The target was the bacterial crossover junction endodeoxyribonuclease RuvC.

Target sequence: MPVPTSHSEPPILRRILGVDPAASGPTGYGVIETDGRNFHVLRYGALRIPPKRQKSSPGACLQDVHALLCQLIEEFHPNALAVESVFTALNMRTALRLAEVRGVVLLAAEQHGVEVRSYSPREVKACVAGYGHADKKQMQLMVRALLKMEETPEPSDAADALAVALCHLQGEQFARRFGLSGDPRSRRSLKTVAPVAPVASRSRSAARISSPQPPR

Starting minibinder sequence: FEDLVEMLRKLIRELEELRKTRSDEEIRKHKEPWIHISQIAQILENESFTRDEIYFLAQMLHNALRRMDDPDVQEKLREFEEFLRENGYDEIIQ

The predicted pose of the binder on its target:
């Protein structure tokens, strides 16, 4: 019987929650798991807010986004949350609405002690499709191919969220695959949260038992 | 487009061998092109491809190689461009 080695132990799994916030319309989300070599999707979709609810109770719509993200974090225990930043808003009203949704995303992550990384639309396109002006079809093609899916994920908001998660994972995978320690992250984060005690998180310690995360 | 698939696989193998001879600093200098080369390698492990997928992978590889000032990589770029012109894939070069 061969002597067990470190290679016989289960691979260390990492999970990333990708989020594509929207000013009006669905907020996309996706959870990707990797063992450092392969990617696969655990969940994806988009949160649709009925127009009546959006009109009558806009604060409740933000609460719905928050509840969704907390649910996903509690279910999947992601090592990080990757969110698309706002750089190309056509007007101030849209930009302010996106900032409100993004603030809810940051709050949910902070409450659970999940690290957040932000990526511009251009960064996501360059990372996933090889150049910053890739069109929607090219992005969807790469998302499907990298995740080995039979069909392009629907709705397109979900595909966008998966692309954000892939962008994050590709940077991590590059460093691990090529042995580059200390590789600085070149992307600017709109908010880089220092580790702080979570205000409302109660179950994070149990989830960390299986986590491959090194101490920060 | 089977010939393009075979060319992409050949180039990926050769680029991975070149990478093995480079220092961490040289790899980091061209971080994004090497990430894209790795993505192409991963996708080429799939069992089947559409024409659009292969054409896009070829464009992606072409763009990555153009961004690397490594002389050995530039030799591979020249070989790739010659193949593309000779086999009717001129649109990939721009």
């Amino acid at each position: 019987m061969p002597v067990p080695t470190s290679h016989s132990e289960p691979p260390i799994l990492r999970r990333i929650l990708g989020v594509d916030p929207a000013a009006s319309g669905p907020t996309g989300y996706g959870v990707i798991e990797t063992d450092g070599r392969n990617f696969h999707v655990l969940r994806y979709g988009a949160l649709r807010i009925p127009p009546k609810r959006q009109k009558s109770s806009p604060g409740a719509c933000l609460q719905d986004v928050h509840a969704l993200l907390c649910q996903l974090i509690e279910e999947f225990h992601p090592n990080a949350l990757a969110v698309e930043s706002v750089f190309t808003a056509l007007n101030m009203r849209t930009a302010l609405r996106l900032a409100e949704v993004r603030g809810v995303v940051l709050l949910a992550a902070e409450q659970h002690g999940v690290e957040v990384r932000s990526y511009s639309p251009r960064e996501v396109k360059a990372c996933v499709a090889g150049y910053g002006h890739a069109d929607k079809k090219q992005m969807q093609l790469m998302v499907r191919a990298l995740l080995k899916m039979e069909e392009t994920p629907e709705p397109s908001d979900a595909a966008d969220a998966l692309a954000v998660a892939l962008c994050h994972l590709q940077g991590e995978q590059f460093a691990r695959r090529f042995g580059l320690s200390g590789d600085p992250r070149s992307r600017r984060s709109l908010k880089t949260v220092a580790p702080v005690a979570p205000v409302a998180s109660r179950s994070r310690s149990a989830a960390r038992i299986s986590s491959p995360q090194p101490p920060r | 487009f089977e010939d393009l698939v075979e060319m992409l696989r050949k180039l990926i193998r050769e680029l991975e061998e070149l990478r093995k001879t480079r220092s961490d600093e040289e790899i980091r200098k061209h971080k994004e092109p090497w990430i894209h080369i790795s993505q192409i390698a991963q996708i080429l492990e799939n069992e089947s491809f559409t024409r659009d997928e292969i054409y896009f992978l070829a464009q992606m590889l072409h763009n990555a190689l153009r961004r690397m000032d490594d002389p050995d990589v530039q030799e591979k770029l020249r070989e790739f461009e010659e193949f593309l012109r000779e086999n009717g894939y001129d649109e990939i070069i721009q």

All structures and all effects of sequence changes described here were computed by a model, not measured.

The first variant carried D24Y in the binder's second helix, where Asp24 only grazed the target's Phe178. The predicted verdict on binding was neutral, and the starting design remained the current lead. The tyrosine lay against the target's Gly179, apparently too peripheral a contact to matter.

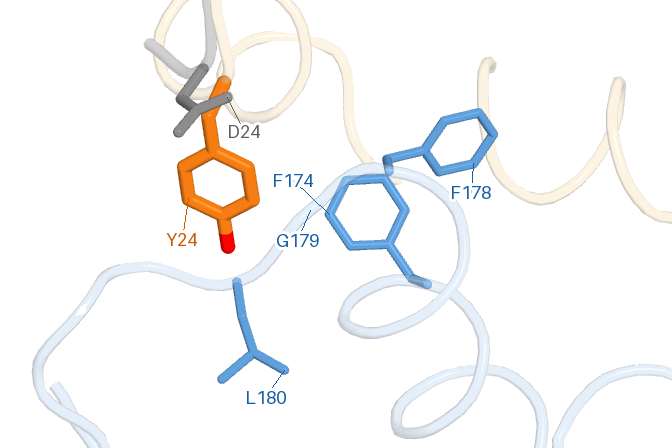
D24Y is shown near the target's Phe178 and Gly179, with the old side chain gray, the new one orange and target residues blue. Throughout, dashed lines are the polar contacts of just the one model drawn; the text counts only contacts that most of the models share.

Next came R19E in the first helix and I35Q in the third. Arg19 had rested against the target's Phe178, and Ile35 against its Phe174. Per the model, the pair probably did not alter affinity, and it was set aside. Both ring contacts survived, and Glu19 added a salt bridge to the target's Arg177. Exposed ion pairs often gain little over contact with water, which may explain the indifference.

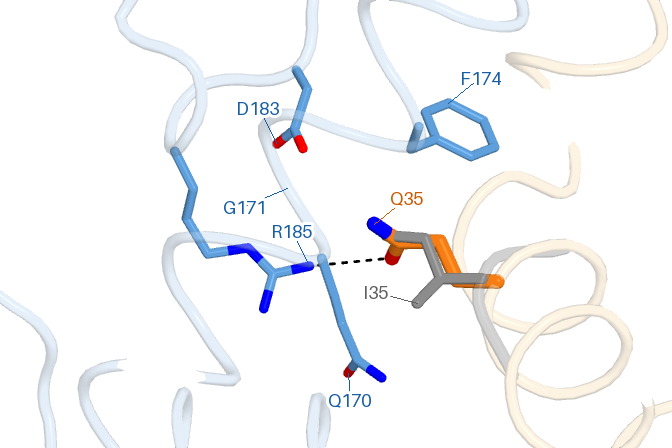
I35Q is shown with the target's Gln170, Gly171 and Phe174.

E32M and I43V both fell in the third helix. Glu32 had no lasting contact with the target, while Ile43 met its Met142, Ala145 and Leu146. With these substitutions, the complex was predicted to be far more stable, and the variant became the current lead. Met32 reached the target's Cys127, and Val43 sat against its Leu141, Met142 and Ala145. Replacing an idle charge with a nonpolar contact may have helped, as may a smaller side chain on the hydrophobic patch, but their shares could not be separated.

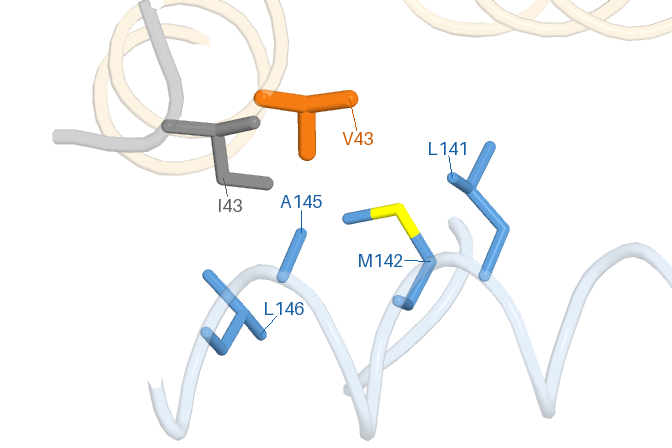
I43V is shown against the target's Leu141, Met142, Ala145 and Leu146.

The following variant combined Q39A with F56H, in the fourth helix. The binder's Gln39 had hydrogen-bonded to the backbone of the target's Cys127 and touched its Met142 and Leu146; Phe56 had lain among the target's Ala129, Tyr131, Gln138, Leu141 and Met142. The model indicated that the pair probably improved binding, and both were carried forward. Ala39 made only glancing contacts, while His56 kept much of the ring's packing and hydrogen-bonded to the backbone of the target's Ala129. A polar ring may suit this partly polar site, though relief of crowding at position 39 could also have contributed.

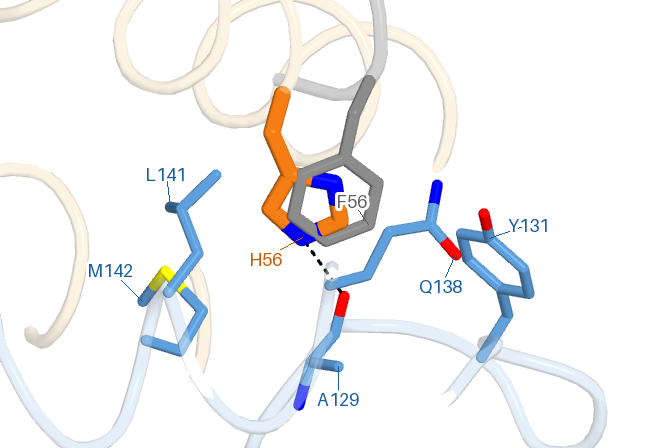
F56H is shown among the target's Ala129, Tyr131, Gln138, Leu141 and Met142.

R28Q and E53N changed the second and fourth helices. Arg28 had lain along the target's Phe174 and Phe178, hydrogen-bonding to the backbone of its Phe178 and Gly179. Glu53 had touched the target's Leu141 and formed a salt bridge with its Arg144. In the prediction, this variant performed far worse than the current lead and was dropped. Gln28 reached only the target's Leu180, Asn53 lost the salt bridge, and the binder's Asn46 lost its hydrogen bonds. The shorter, neutral side chains plausibly loosened both ends of the interface.

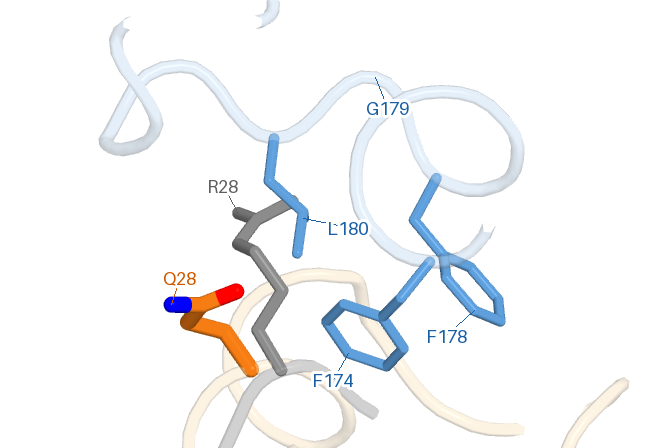
R28Q is shown near the target's Phe174, Phe178, Gly179 and Leu180.

A39G was then paired with D52E. Ala39 had brushed the target's Leu146 and Gln170, and Asp52, in the fourth helix, had formed a salt bridge with its Lys137. The computed verdict was neutral, leaving the current lead in place. Gly39 remained in faint contact, and Glu52 only skimmed the lysine. Neither the methyl group nor that ion pair seemed to contribute much.

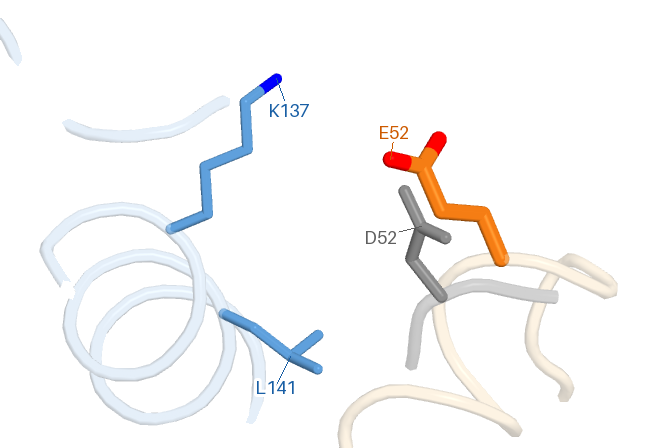
D52E is shown beside the target's Lys137 and Leu141.

I27P and R28F altered neighbours in the second helix, both of which had leaned on the target's Phe174 and Phe178, with Arg28 also bonding to the target's backbone. Per the model, they probably lowered affinity sharply, and neither was kept. The binder could not be placed reliably, so no new contacts could be read. Proline disrupts helical hydrogen bonding and phenylalanine lacks arginine's donors, so either could have been responsible.

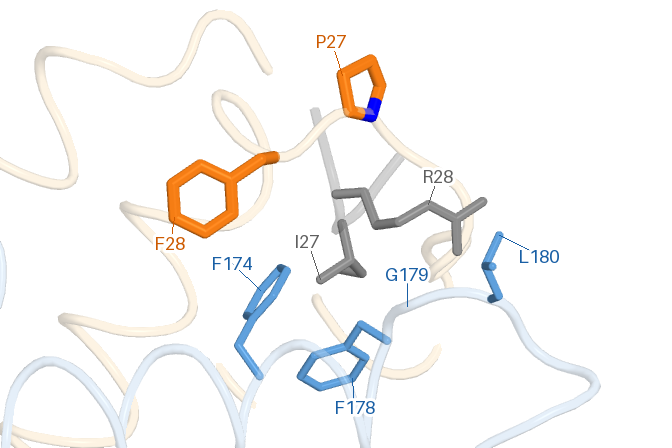
R28F and I27P are overlaid on the earlier design's pose, near the target's Phe174 and Phe178.

S38I was made alone in the third helix. Ser38 had hydrogen-bonded to the target's Arg177 in the starting design but had no persistent contact in the current lead. With isoleucine there, the complex was expected to be more stable, and this variant became the current lead. Ile38 lay against that same arginine, and the binder's Met32, His36 and Arg67 gained contact with the target's Tyr131. Arginine has a hydrocarbon stem beneath its charged tip, which likely gave isoleucine a useful surface to cover.

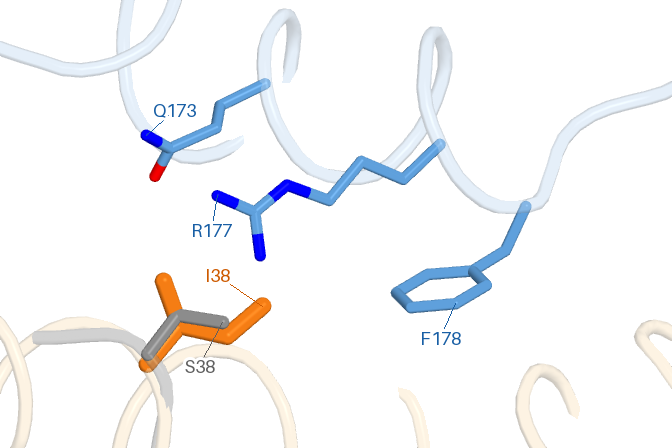
S38I is shown with the target's Gln173, Arg177 and Phe178.

P33A replaced a third-helix proline that rested on the target's Tyr131. It probably made no difference to predicted binding and was not adopted. Alanine retained only a light touch on the tyrosine, suggesting that the proline's contact was dispensable.

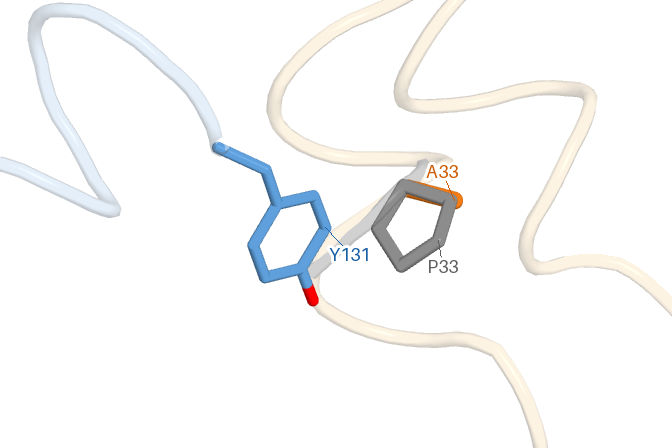
P33A is shown beside the target's Tyr131.

The next substitutions were N46I and M60F. Asn46, in the loop after the third helix, had hydrogen-bonded to the target's Lys148 and the backbone of its Ala145. Met60, in the fourth helix, had nestled against the target's Ala129, Gly130 and Met142. This variant was predicted to perform far worse than the current lead and was discarded. Ile46 found no stable partner, while Phe60 kept the methionine's contacts and added the target's Val128. Lost hydrogen bonds, a rigid ring in a confined site, or both could account for the decline.

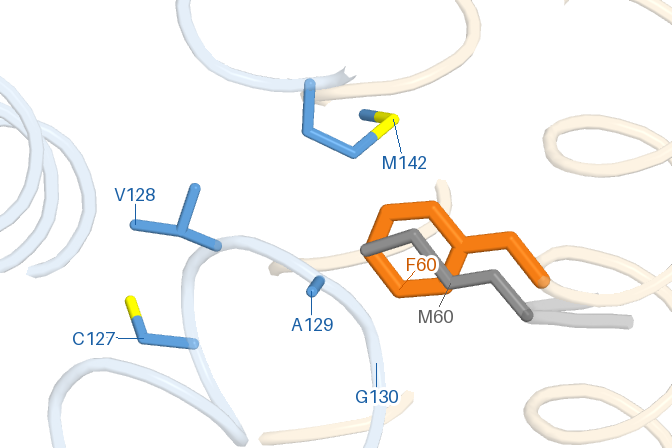
M60F is shown against the target's Val128, Ala129, Gly130 and Met142.

Q42R was tried with M60L. Gln42, in the third helix, had hydrogen-bonded to the backbone of the target's Arg37, and Met60 had occupied the site just described. The predicted verdict was strongly unfavorable, so the current lead stood. Arg42 met the target's Phe39 and bonded to its Gln173, while Leu60 left the target's Gly130 and touched its Gln138. Branched leucine may fit less well than flexible methionine, although the arginine could share the blame.

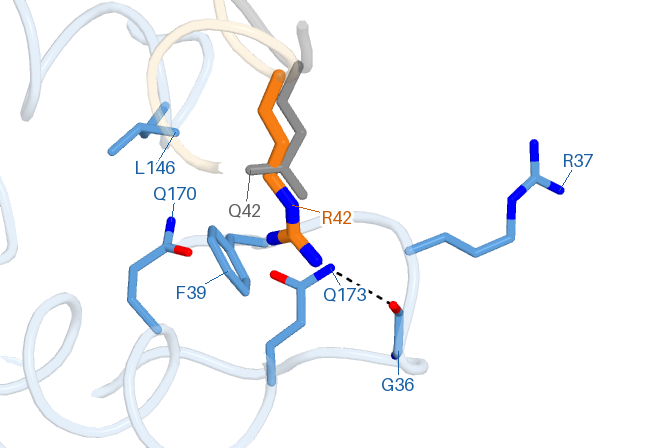
Q42R is shown near the target's Arg37, Phe39 and Gln173.

K31R and H56R followed. Lys31, in the third helix, had lain against the target's Phe174; His56 had bonded to the backbone of the target's Ala129 and touched its Gln138 and Met142. Per the model, affinity probably did not change, and the pair was not retained. Arg31 preserved the ring contact, while Arg56 formed a salt bridge with the target's Asp135 and met its Lys137 and Leu141, perhaps trading one polar anchor for another. The binder's Asn46 lost its hydrogen bonds without an evident net cost.

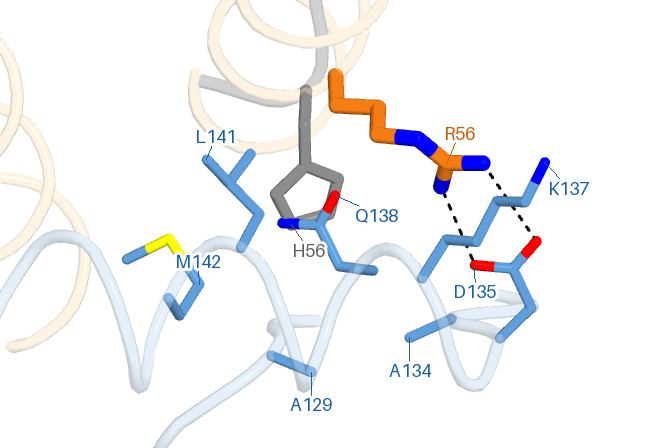
H56R is shown with the target's Ala129, Asp135, Lys137 and Leu141.

R28W came with D52I. Arg28 had contacted the target's Phe174 and Phe178, including the latter's backbone, and Asp52 now rested against the target's Leu141. With both substitutions, the complex was predicted to be less stable, and the variant was dropped. Ile52 kept the leucine contact, but the binder shifted, with Trp28 leaving the target's Phe178 and spreading over its Phe174, Ala175 and the stretch from Leu180 to Pro184. The broader contact may have come at the price of poorer seating elsewhere.

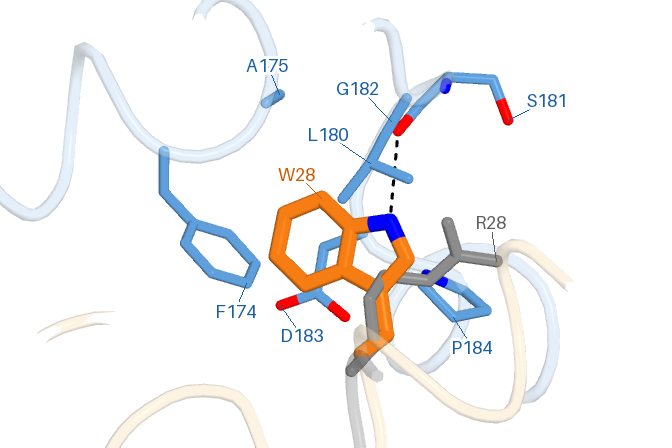
R28W is shown with the target's Phe174, Ala175, Leu180 and Pro184.

H56V and L57I changed adjacent fourth-helix residues. Both had touched the target's Met142, and His56 had also engaged its Gln138 and Ala129 backbone. According to the model, the pair probably impaired binding, and it was rejected. Val56 retained only the methionine contact, which Ile57 scarcely made. Valine offers no side-chain hydrogen bond, and both replacements branch close to the backbone, which may have limited their reach and strained the helix.

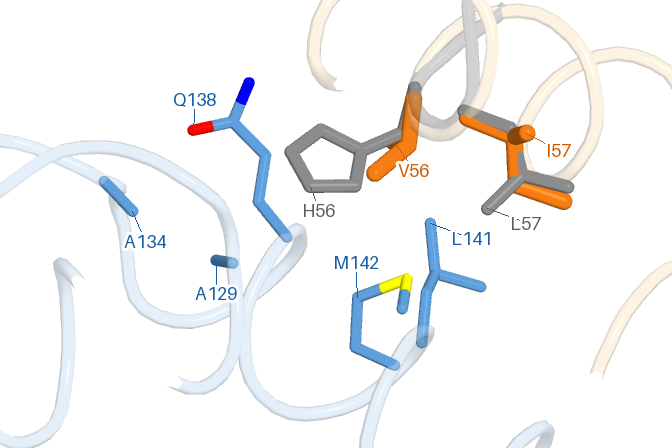
H56V and L57I are shown near the target's Ala129, Gln138 and Met142.

I38E and E53Y replaced the isoleucine lying on the target's Arg177 and the glutamate paired with its Arg144. The variant's predicted performance was far below that of the current lead, which was retained. The model found no dependable binding arrangement, leaving no contacts to explain the result. Glutamate might have been expected to pair with the target's Arg177, but losing the nonpolar cover there, or adding bulk at position 53, may have mattered more.

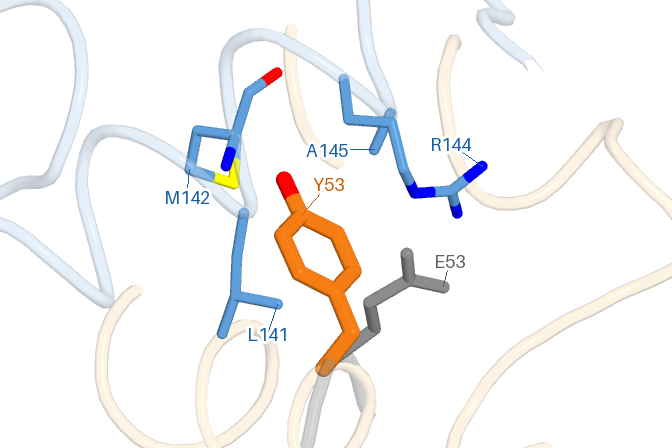
E53Y is overlaid on the earlier design's pose, beside the target's Leu141, Arg144 and Ala145.

M60W was made alone, replacing the methionine set against the target's Ala129, Gly130 and Met142. The computed verdict on binding was strongly unfavorable, and methionine stayed. Trp60 kept those contacts and added the target's Val128, but the binder's Met32 and His36 lost the target's Tyr131, and its Trp34 lost the target's Phe174. The large ring probably propped the surfaces apart. Together with the phenylalanine and leucine variants, this suggested a site suited to a slender, flexible side chain.

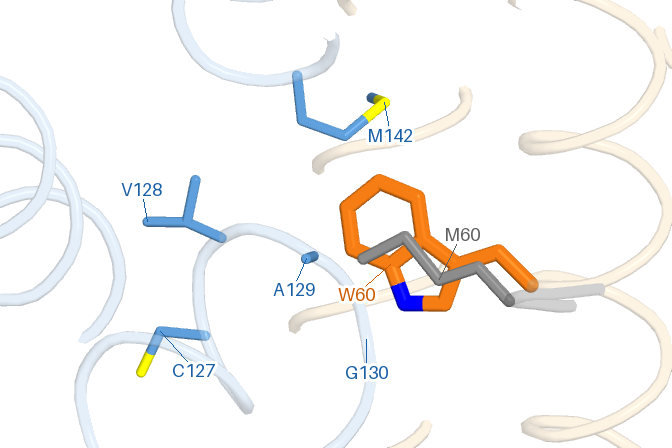
M60W is shown against the target's Val128, Ala129, Gly130 and Met142.

Another variant joined W34Q to N63R. Trp34, in the third helix, had touched the target's Phe174; Asn63, in the fourth, had met the target's Tyr131 and bonded to its backbone. Per the model, these probably left affinity unchanged, and the current lead was kept. Both new residues touched the same partners, although the hydrogen bond and several other binder contacts with the tyrosine disappeared. Those interactions seemed individually modest or replaceable.

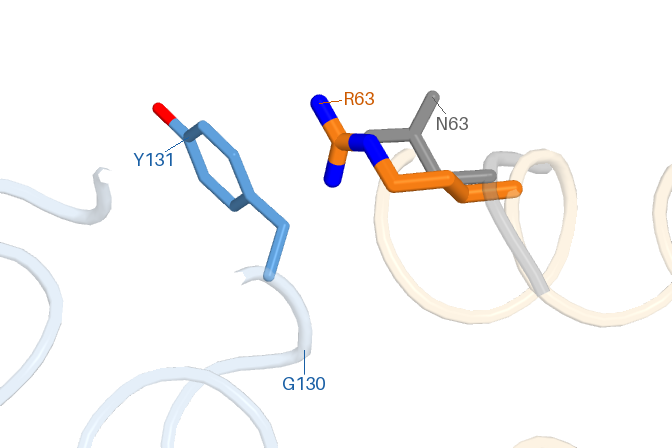
N63R is shown beside the target's Gly130 and Tyr131.

E53L and R67L, both in the fourth helix, replaced the glutamate bridging to the target's Arg144 and an arginine resting on its Tyr131. The complex was predicted to be about as stable as before, and neither substitution was adopted. Leu53 met the target's Ala145, while Leu67 had no consistent contact. The salt bridge therefore appeared inessential, at least with a nonpolar contact in its place, and its loss alone was unlikely to explain the earlier declines involving position 53.

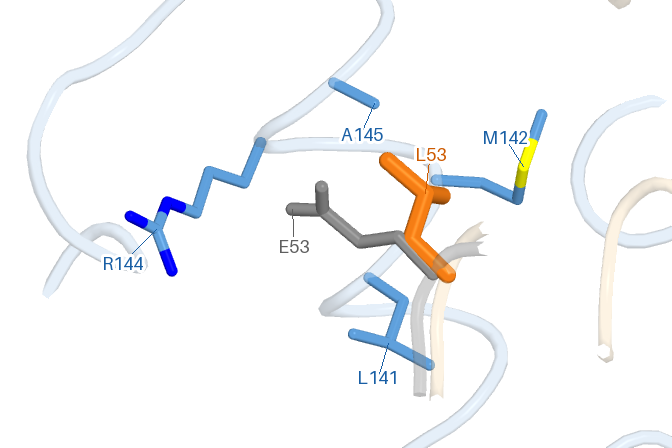
E53L is shown with the target's Leu141, Arg144 and Ala145.

The best design overall carried E32M, S38I, Q39A, I43V and F56H. It was predicted to bind far better than the starting design, with a confidently modelled interface.

Final sequence: FEDLVEMLRKLIRELEELRKTRSDEEIRKHKMPWIHIIAIAQVLENESFTRDEIYHLAQMLHNALRRMDDPDVQEKLREFEEFLRENGYDEIIQ

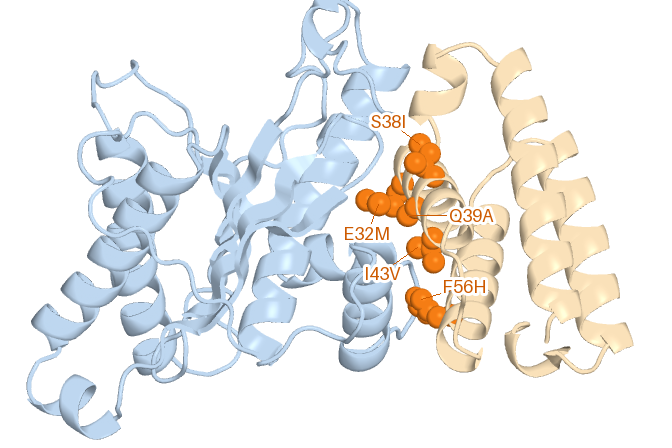
The final complex is shown with the target pale blue, the binder pale orange and the side chains that differ from the start as orange spheres.

The predictions favor a binder that covers two regions of RuvC. At the target's Phe174, Arg177 and Phe178, they favor hydrocarbon contact from binder positions 27, 31, 34 and 35, with some tolerance for long polar side chains at the last three. Isoleucine at 38 gave the one gain attributable to a single substitution. Arg28, which combines ring contact with backbone hydrogen bonding, is worth keeping: every variant replacing it fared worse, though each carried a second change.

Across the target's Cys127 to Tyr131 and Gln138 to Leu146, the predictions favor methionine at binder positions 32 and 60, a small residue at 39, valine at 43, and a hydrogen-bond donor with some reach, such as histidine, at 56. The binder's His36 bonded to the backbone of the target's Ala126 in both the starting and final designs, but was never varied.

The clearest thing to avoid is bulk at binder position 60, where even leucine appeared in a much poorer variant. With less certainty, the predictions also argue against proline at 27, glutamate at 38, arginine at 42, isoleucine at 46, asparagine or tyrosine at 53, and valine with isoleucine at 56 and 57. Overall, they favor close-fitting side chains over larger ones or additional exposed salt bridges.